Biochemist: What surface does this nanobody cover on its target, a universal stress protein from Thioalkalivibrio?

The target sequence is: MAAYQRILVCLDLDPHCGQTLSRAARLAQACGARLEAIHVVEHHAPMDLDYGLGGLPGIELDLPALLKVARERLDGLMREAGLEETPREVLAGMAHLEIPRLAEERDVDLIVMGAHARRGLERLLGSTTRAVLNHAPCDVLAVRLEKQPQP

The starting nanobody is: QVQLQESGGGLVQAGGSLRLSCAASGQTDDIYLMGWFRQAPGKEREFVALILWNIGYTYYADSVQGRFTISRDNAETTVYLQMNSLKPEDTAVYYCAALARDPYSSGSRELYWGQGTQVTVSS

A model of the two together, with the target as the first chain:
């Protein structure tokens, strides 16, 4: 019976993504699979910042600086999860394009990503997760994220 | 749909401090950026500070660099602006802003504004 051999966990570095990482790590261990982690810094030329902030010119942010901050966050998350030796990477681009492309390039057979719960008639997957599902070259596991309870 | 509620404005003496809060509610899962703008009477709205929500990258207008600090609450969709060493020229209505992805299209973005909170810095 075939089991997953190469798992790619995609983390958006939100407060709940530790749940996504933990689920992927447990599954990788159960399957004896290789685990890799990524984060995609969404790099939209001036359009995101132009249209959103009234033409503020200083918002075309230094991409190397963004990548550095994102790498520090990903490294911290992996360390906190006890996965300091697990391969990981920060990419720039559009997540819904980069994730399927990387999965195909590296022969990934399972993509794991978080899915935020939505209420009522809006129980739809987030835009990135839905787009990845439509273009993925392999199985996708959407980990349902729950906000942590307050003590 | 996202709703933004500012609080924390008020009257303060020059050299003093205030902390503004902005709580987001509604469809907040697609917010990737929050920030603060301000508008003094008779002037254009100007950028103050922003934070990229997930990675925590912050960026400040030159006029407030070193005096203001933007931060976020990990448990809530709330952004804060700690304003130190306040000057009379910081007097303005401060607006919270949030930029969110369209949950049905990965290429579309929507900008939301709060109603504003008044900050007045007296000599």
């Amino acid at each position: 019976m075939a089991a997953y051999q190469r798992i790619l966990v995609c983390l958006d570095l939100d407060p709940h993504c530790g749940q996504t990482l933990s689920r992927a790590a447990r599954l990788a261990q159960a399957c004896g699979a290789r685990l890799e982690a990524i984060h995609v810094v969404e790099h939209h030329a001036p359009m995101d910042l132009d249209y959103g902030l009234g033409g503020l010119p200083g918002i075309e942010l230094d991409l190397p600086a963004l990548l550095k901050v994102a790498r520090e966050r990903l490294d911290g998350l992996m360390r906190e999860a006890g996965l300091e030796e697990t391969p990981r990477e920060v990419l720039a681009g559009m997540a819904h394009l980069e994730i399927p492309r990387l999965a195909e390039e590296r022969d990934v057979d399972l993509i794991v990503m978080g899915a935020h719960a939505r209420r009522g008639l809006e129980r739809l997957l987030g835009s990135t997760t839905r787009a990845v599902l439509n273009h993925a070259p392999c199985d996708v596991l959407a980990v349902r994220l729950e906000k942590q309870p307050q003590p | 749909q996202v709703q933004l509620q500012e609080s924390g404005g008020g009257l303060v003496q020059a050299g003093g401090s205030l902390r503004l809060s902005c709580a987001a509610s509604g469809q907040t899962d697609d917010i990737y950026l929050m920030g603060w703008f301000r508008q003094a009477p008779g002037k254009e709205r100007e950028f103050v500070a922003l934070i990229l929500w997930n990675i925590g990258y912050t960026y400040y207008a030159d006029s407030v660099q070193g005096r203001f600090t933007i931060s976020r609450d990990n448990a809530e969709t709330t952004v804060y602006l700690q304003m130190n060493s306040l000057k009379p020229e910081d007097t303005a209505v401060y607006y919270c802003a949030a930029l969110a992805r369209d949950p049905y299209s990965s290429g579309s973005r929507e900008l939301y504004w709060g109603q504003g909170t008044q900050v007045t810095v007296s000599s």

Structural biologist: It covers a hydrophobic stretch running from target Leu53 through Ile59 and Leu61 to Leu66 and Val69, using its framework and CDR2 loop. CDR3 reaches a more polar area around target Glu42, His44 and Arg130. Numbering is sequential along each chain, with no antibody scheme. All the structures and binding outcomes here are computer predictions, not measurements.

Biochemist: What happens in the first round, with p.Tyr57Asn in CDR2 and p.Tyr104Ile in CDR3?

Structural biologist: Predicted binding is greatly reduced. Binder Tyr57 originally lies against target Leu61, Ala65 and Leu66, while Tyr104 only grazes the target. The variant cannot be placed reliably. A small polar asparagine probably suits that greasy patch poorly, but the edits aren't separated, and neither is kept.

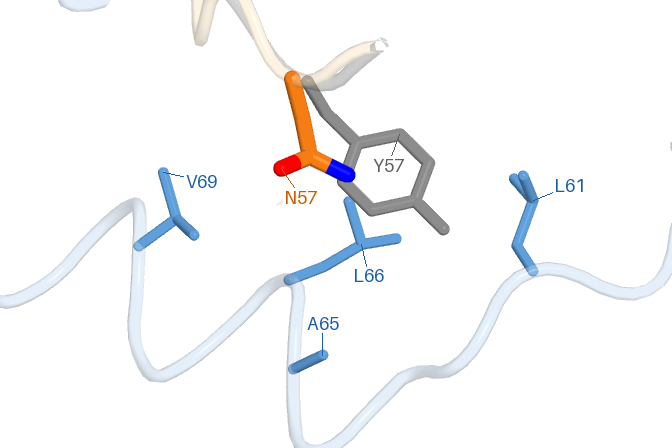
The p.Tyr57Asn edit, with the old side chain gray, the new one orange, and target Leu61, Ala65, Leu66 and Val69 blue. These views use one predicted model apiece and draw its polar contacts as dashes; the description keeps to bonds found in a majority of the models.

Biochemist: And p.Pro103Ser alone, in CDR3?

Structural biologist: Predicted binding is essentially unchanged, so the starting design remains the running best. The proline's backbone hydrogen bond to target Arg130 gives way to glancing contacts, while binder Leu50 and Ile55 gain some packing. Proline seems dispensable in this setting.

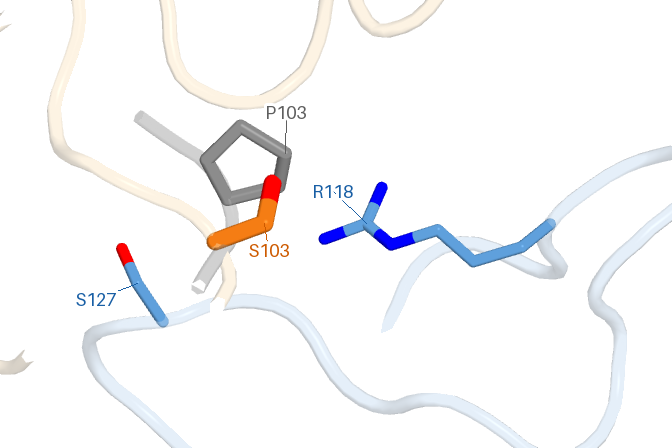
The p.Pro103Ser edit beside target Arg118 and Ser127.

Biochemist: How about p.Asn54Ala in CDR2, with p.Arg101Phe and p.Leu111Val in CDR3?

Structural biologist: That is expected to be a weaker binder, and it is dropped. Binder Asn54 hydrogen-bonds to the backbone of target Asp12, Arg101 forms a salt bridge with target Glu42, and Leu111 touches target Gly52. Alanine and phenylalanine side chains cannot make those polar links, which may explain the loss, though the variant has no dependable pose to inspect.

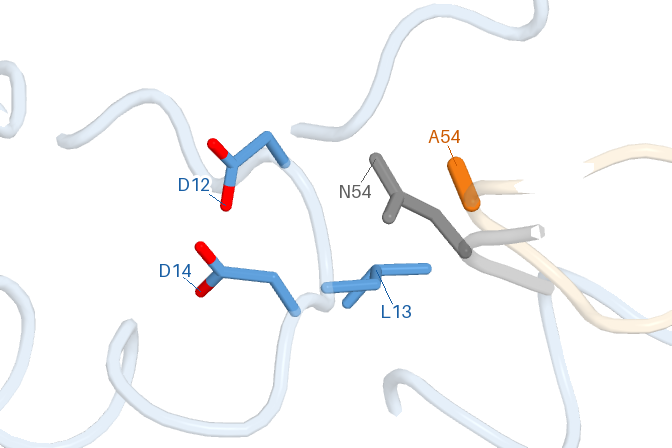
The p.Asn54Ala edit with target Asp12, Leu13 and Asp14.

Biochemist: What does p.Leu52Phe do in CDR2?

Structural biologist: It improves predicted binding and becomes the running best. Leucine reaches only target Leu66, whereas phenylalanine spans Leu61 too. The larger ring plausibly covers this hydrophobic patch more fully. Nearby, binder Leu50 switches from target Ile59 to Leu61.

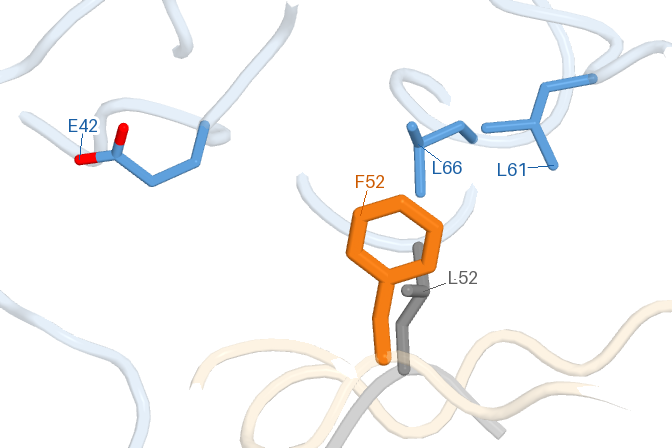
The p.Leu52Phe edit with target Glu42, Leu61 and Leu66.

Biochemist: What about p.Ser105Arg, p.Ser106Pro and p.Glu110Asp, all in CDR3?

Structural biologist: Predicted binding is improved, and all three carry forward. Binder Ser106 meets only target His96; proline also rests against target Ser127 and Ala131, and may stiffen the loop. Binder Arg105 just brushes the target, and position 110 has no lasting contact before or after. Binder Pro103 gains a backbone hydrogen bond to target Ser127, although Arg101 loses its salt bridge. Proline looks the likeliest contributor, but this round doesn't isolate it.

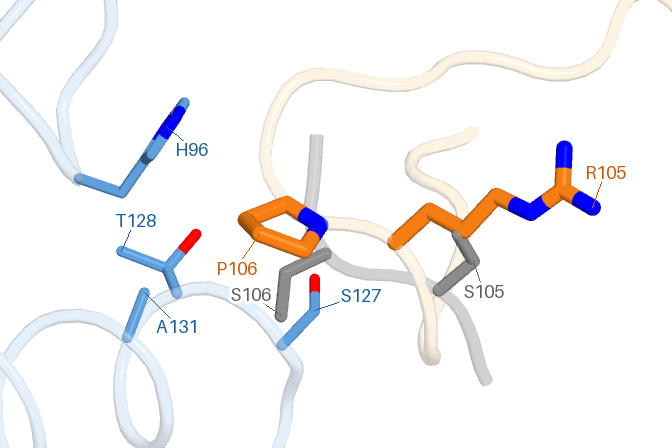
The p.Ser106Pro and p.Ser105Arg edits near target His96, Ser127 and Ala131, with the old binder overlaid on the new pose.

Biochemist: And p.Pro103Leu with p.Gly107Asn, in the same loop?

Structural biologist: Predicted binding is reduced, so both are discarded. Leucine lies against target His96 and Ser127, but the pose moves, and backbone hydrogen bonds to target Ser127 and His44 disappear. Asparagine merely skims target Met94. Glycine may permit a loop shape that larger residues disfavor.

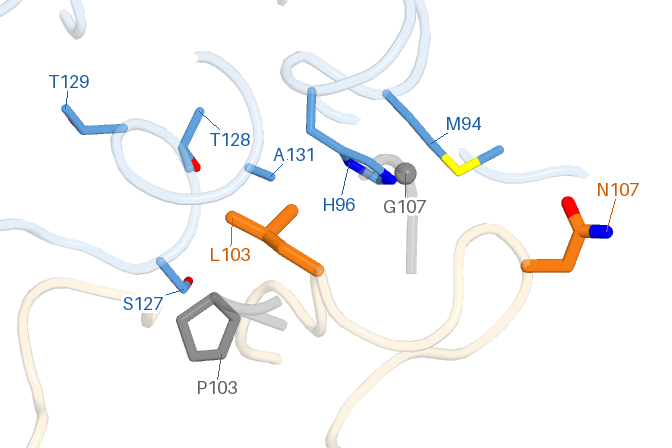
The p.Pro103Leu and p.Gly107Asn edits near target Met94, His96 and Ser127, with the old binder overlaid on the new pose.

Biochemist: What comes of p.Asp29Glu in CDR1, plus p.Arg101Tyr and p.Gly107Ser?

Structural biologist: A weaker binder is expected, and the running best stands. Binder position 29 swaps its salt bridge from target Lys147 to Arg118. Tyr101 settles against target His44 and His96, where arginine hardly reached target Glu42. But the binder shifts again and loses backbone bonds to target His44 and Ser127. Replacing Gly107 is common to both rounds, which makes it a suspect.

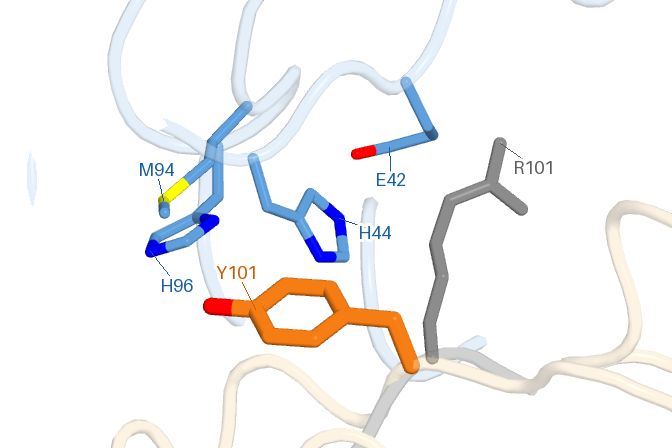
The p.Arg101Tyr edit near target Glu42, His44 and His96, with the old binder overlaid on the new pose.

Biochemist: How do p.Tyr57Ile and p.Tyr59Arg in CDR2 fare with p.Arg109His in CDR3?

Structural biologist: Predicted binding is sharply reduced, and none is kept. Isoleucine retains target Leu66 and Val69 but loses Ala65. Arginine gives up Tyr59's packing against target Ile59 and Glu60, and its hydrogen bond to the Glu60 backbone. Histidine touches target His44 in place of salt bridges to target Glu42 and Asp48. Any of these losses could matter.

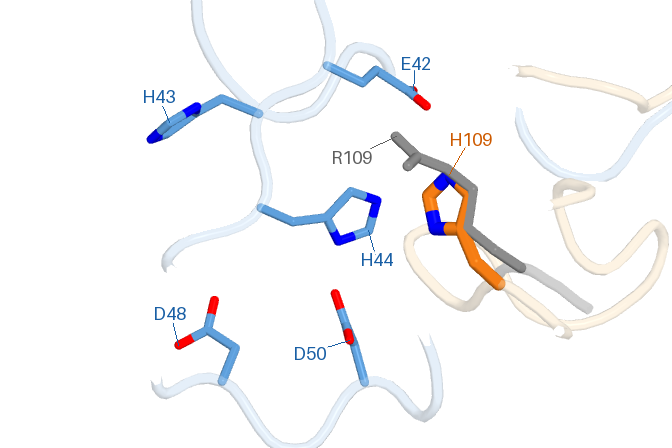
The p.Arg109His edit with target Glu42, His44 and Asp48.

Biochemist: And p.Leu33Phe in CDR1 with p.Ile55Thr in CDR2?

Structural biologist: This is expected to be a much weaker binder, so it is set aside. In the running best, Leu33 contacts target Leu49, and Ile55 contacts target Leu66 and Ala70. Phenylalanine might crowd its site, and threonine offers less hydrophobic surface, but without a trustworthy pose those are guesses.

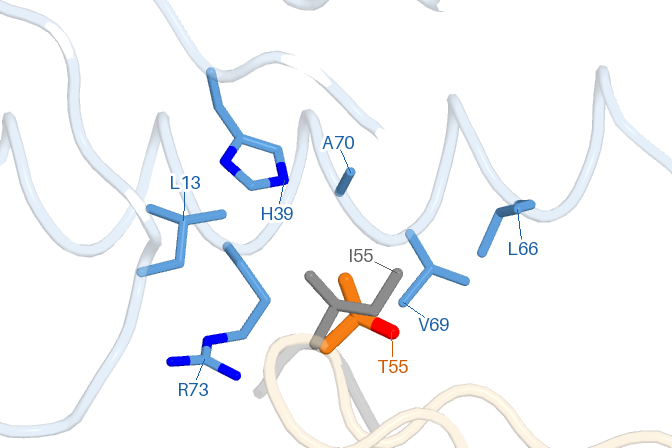
The p.Ile55Thr edit laid onto the earlier design's pose, near target Leu13, Leu66 and Ala70.

Biochemist: What about p.Tyr32Phe in CDR1 and p.Ala100Val in CDR3?

Structural biologist: Predicted binding is improved, giving a new running best. Without its hydroxyl, binder residue 32 loses a hydrogen bond to the target Glu42 backbone, but stays against that residue and adds target Tyr51. Binder Phe52 and Leu99 also gather around that tyrosine. Neither alanine nor valine at 100 makes a steady contact, so any effect there is presumably indirect.

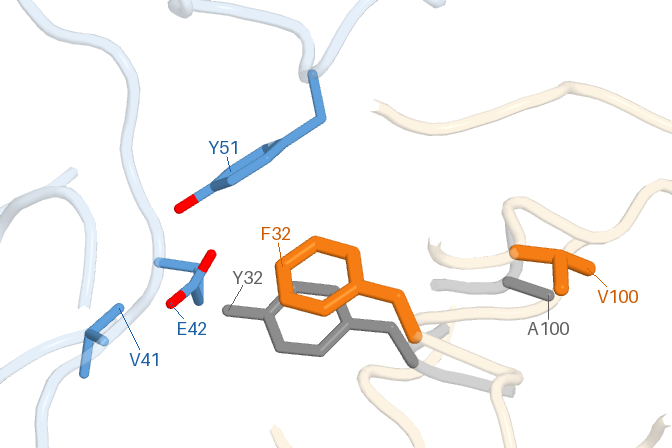
The p.Tyr32Phe and p.Ala100Val edits with target Val41, Glu42 and Tyr51.

Biochemist: How does a round with p.Ser108Asn and p.Arg109Tyr in CDR3 turn out?

Structural biologist: It leaves predicted binding about the same and isn't adopted. Binder position 108 makes no lasting contact either way. Arg109's salt bridge to target Asp48 and packing against target Tyr51 give way to a hydrogen bond with target Glu42, perhaps an even trade. Other contacts with Tyr51 vanish too, so they don't appear essential.

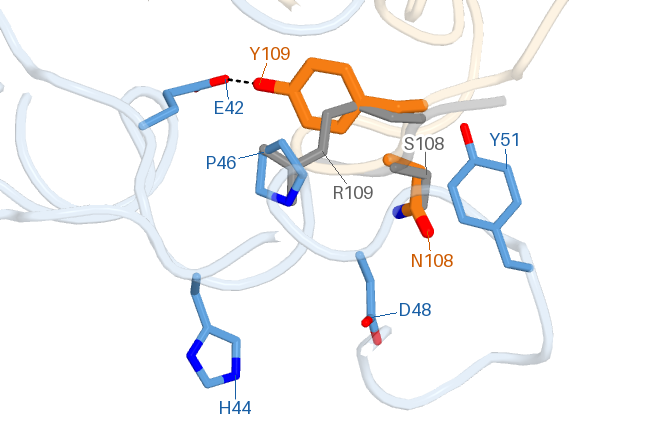
The p.Arg109Tyr and p.Ser108Asn edits with target Glu42, Asp48 and Tyr51.

Biochemist: And p.Phe52Trp with p.Tyr104Asp?

Structural biologist: Predicted binding is greatly reduced, and the running best holds. Tryptophan keeps target Leu61 and Leu66 but loses Tyr51. Aspartate forms a salt bridge with target Arg130, replacing tyrosine's backbone bond to it and its packing against target Leu124. Excess bulk at 52 or the missing ring at 104 could be responsible.

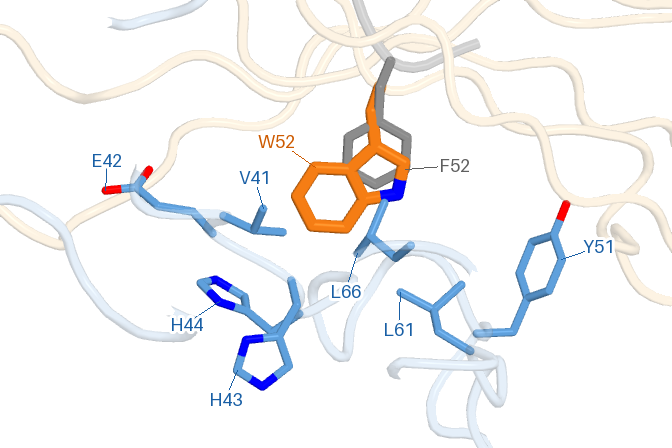
The p.Phe52Trp edit with target Tyr51, Leu61 and Leu66.

Biochemist: What if p.Phe32Tyr comes with p.Ser108Asn?

Structural biologist: There is no clear change in predicted binding, and neither is retained. Tyrosine regains its hydrogen bond to the target Glu42 backbone, while binder Asn108 finds no steady partner. Either ring seems acceptable at 32, which cautions against crediting the earlier gain to phenylalanine alone.

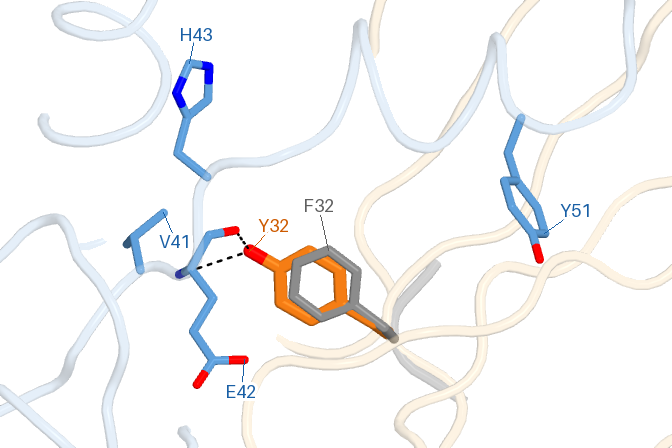
The p.Phe32Tyr edit with target Glu42 and Tyr51.

Biochemist: And p.Phe32Tyr, p.Ser108Asn and p.Arg109Tyr together?

Structural biologist: Predicted binding is again about level, so the running best stays. Both tyrosines hydrogen-bond to target Glu42 and touch target Ala45, while Asn108 remains unengaged. Their predecessors' contacts with target Tyr51 and the salt bridge to target Asp48 are lost. These appear to be comparable ways of covering one region.

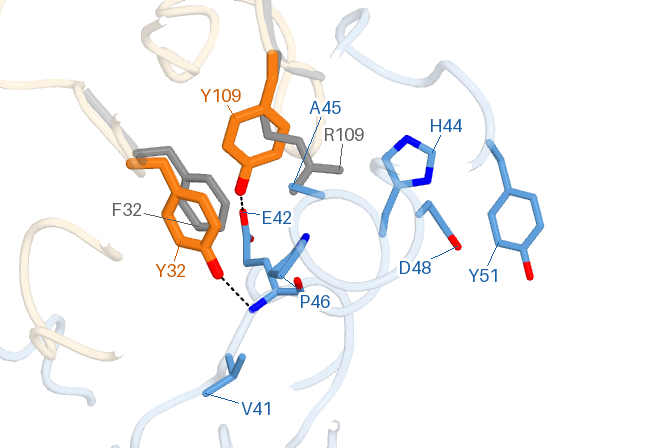
The p.Arg109Tyr and p.Phe32Tyr edits with target Glu42, Ala45, Pro46 and Asp48.

Biochemist: What does p.Pro106Ser do by itself?

Structural biologist: It greatly reduces predicted binding, so proline stays. Serine holds none of proline's contacts with target His96, Ser127 and Ala131. The binder repositions, losing backbone bonds to target Ser127 and Arg130, and its Asp30 parts from target Arg118. This isolates proline's importance, probably as both a packing surface and a brace for CDR3.

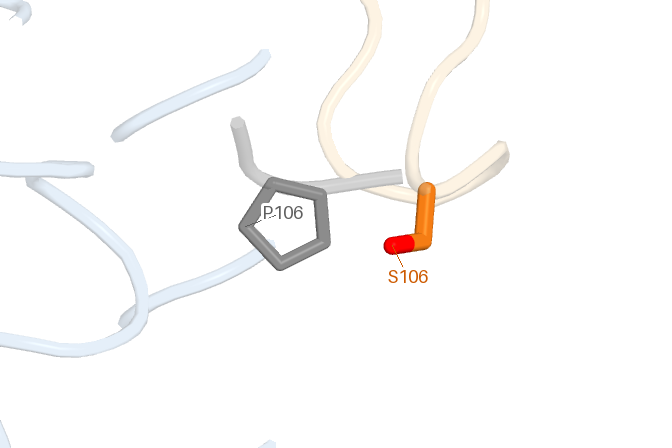
The p.Pro106Ser edit, with the old binder overlaid on the new pose.

Biochemist: How about p.Arg109Tyr with p.Leu111Ala?

Structural biologist: That is expected to be a stronger binder, and both are kept. Tyr109 trades arginine's salt bridge for hydrogen bonds to target Glu42 and, through its own backbone, target Asp48, while lying against Ala45 and Asp48. Ala111 gives up leucine's contact with target Leu53 and only grazes Leu49. Binder Phe32, Leu33 and Phe37 gain target Ala45, Pro46 and Leu49, respectively. Since Tyr109 brings no gain in its earlier combinations, the smaller alanine may let this face settle, though it is never tried alone.

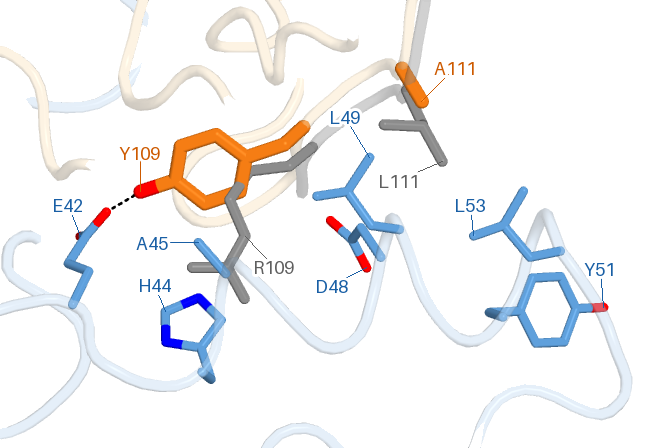
The p.Arg109Tyr and p.Leu111Ala edits with target Glu42, Ala45, Asp48, Leu49 and Leu53.

Biochemist: Which design is best overall?

Structural biologist: That one, carrying p.Tyr32Phe, p.Leu52Phe, p.Ala100Val, p.Ser105Arg, p.Ser106Pro, p.Arg109Tyr, p.Glu110Asp and p.Leu111Ala. Its predicted binding is greatly improved over the start, and its interface is modelled with confidence.

Its sequence is: QVQLQESGGGLVQAGGSLRLSCAASGQTDDIFLMGWFRQAPGKEREFVALIFWNIGYTYYADSVQGRFTISRDNAETTVYLQMNSLKPEDTAVYYCAALVRDPYRPGSYDAYWGQGTQVTVSS

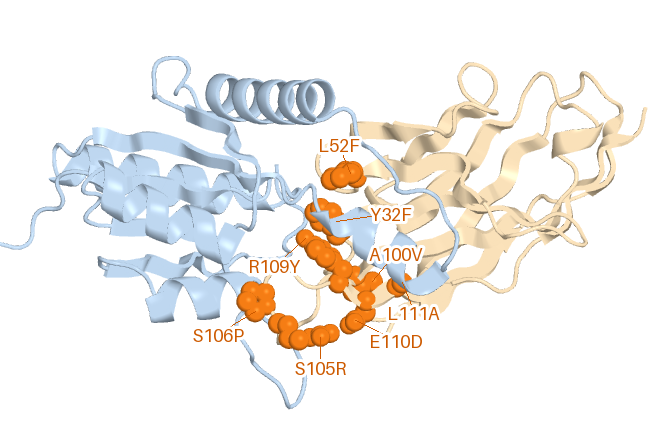
The whole final complex, with the target pale blue, the binder pale orange and side chains that differ from the start as orange spheres.

Biochemist: So what does this target want from a binder?

Structural biologist: The predictions favor broad hydrophobic cover and a well-braced CDR3. The clearest evidence supports binder Phe52 against target Leu61 and Leu66, and binder Pro106 against target His96, Ser127 and Ala131. Framework Phe37 and Phe47 extend the hydrophobic cover, though neither is varied.

Combined edits suggest keeping the binder's hydrogen-bonding Asn54, aliphatic Leu33 and Ile55, aromatic Tyr57, Tyr59 and Tyr104, and flexible Gly107. They also favor Tyr109 paired with a small Ala111, while position 32 accepts phenylalanine or tyrosine. The predictions argue against serine at 106 and, less certainly, tryptophan at 52, smaller polar residues on the hydrophobic patch, and new side-chain contacts that cost CDR3 its backbone hydrogen bonds to target His44 and Ser127.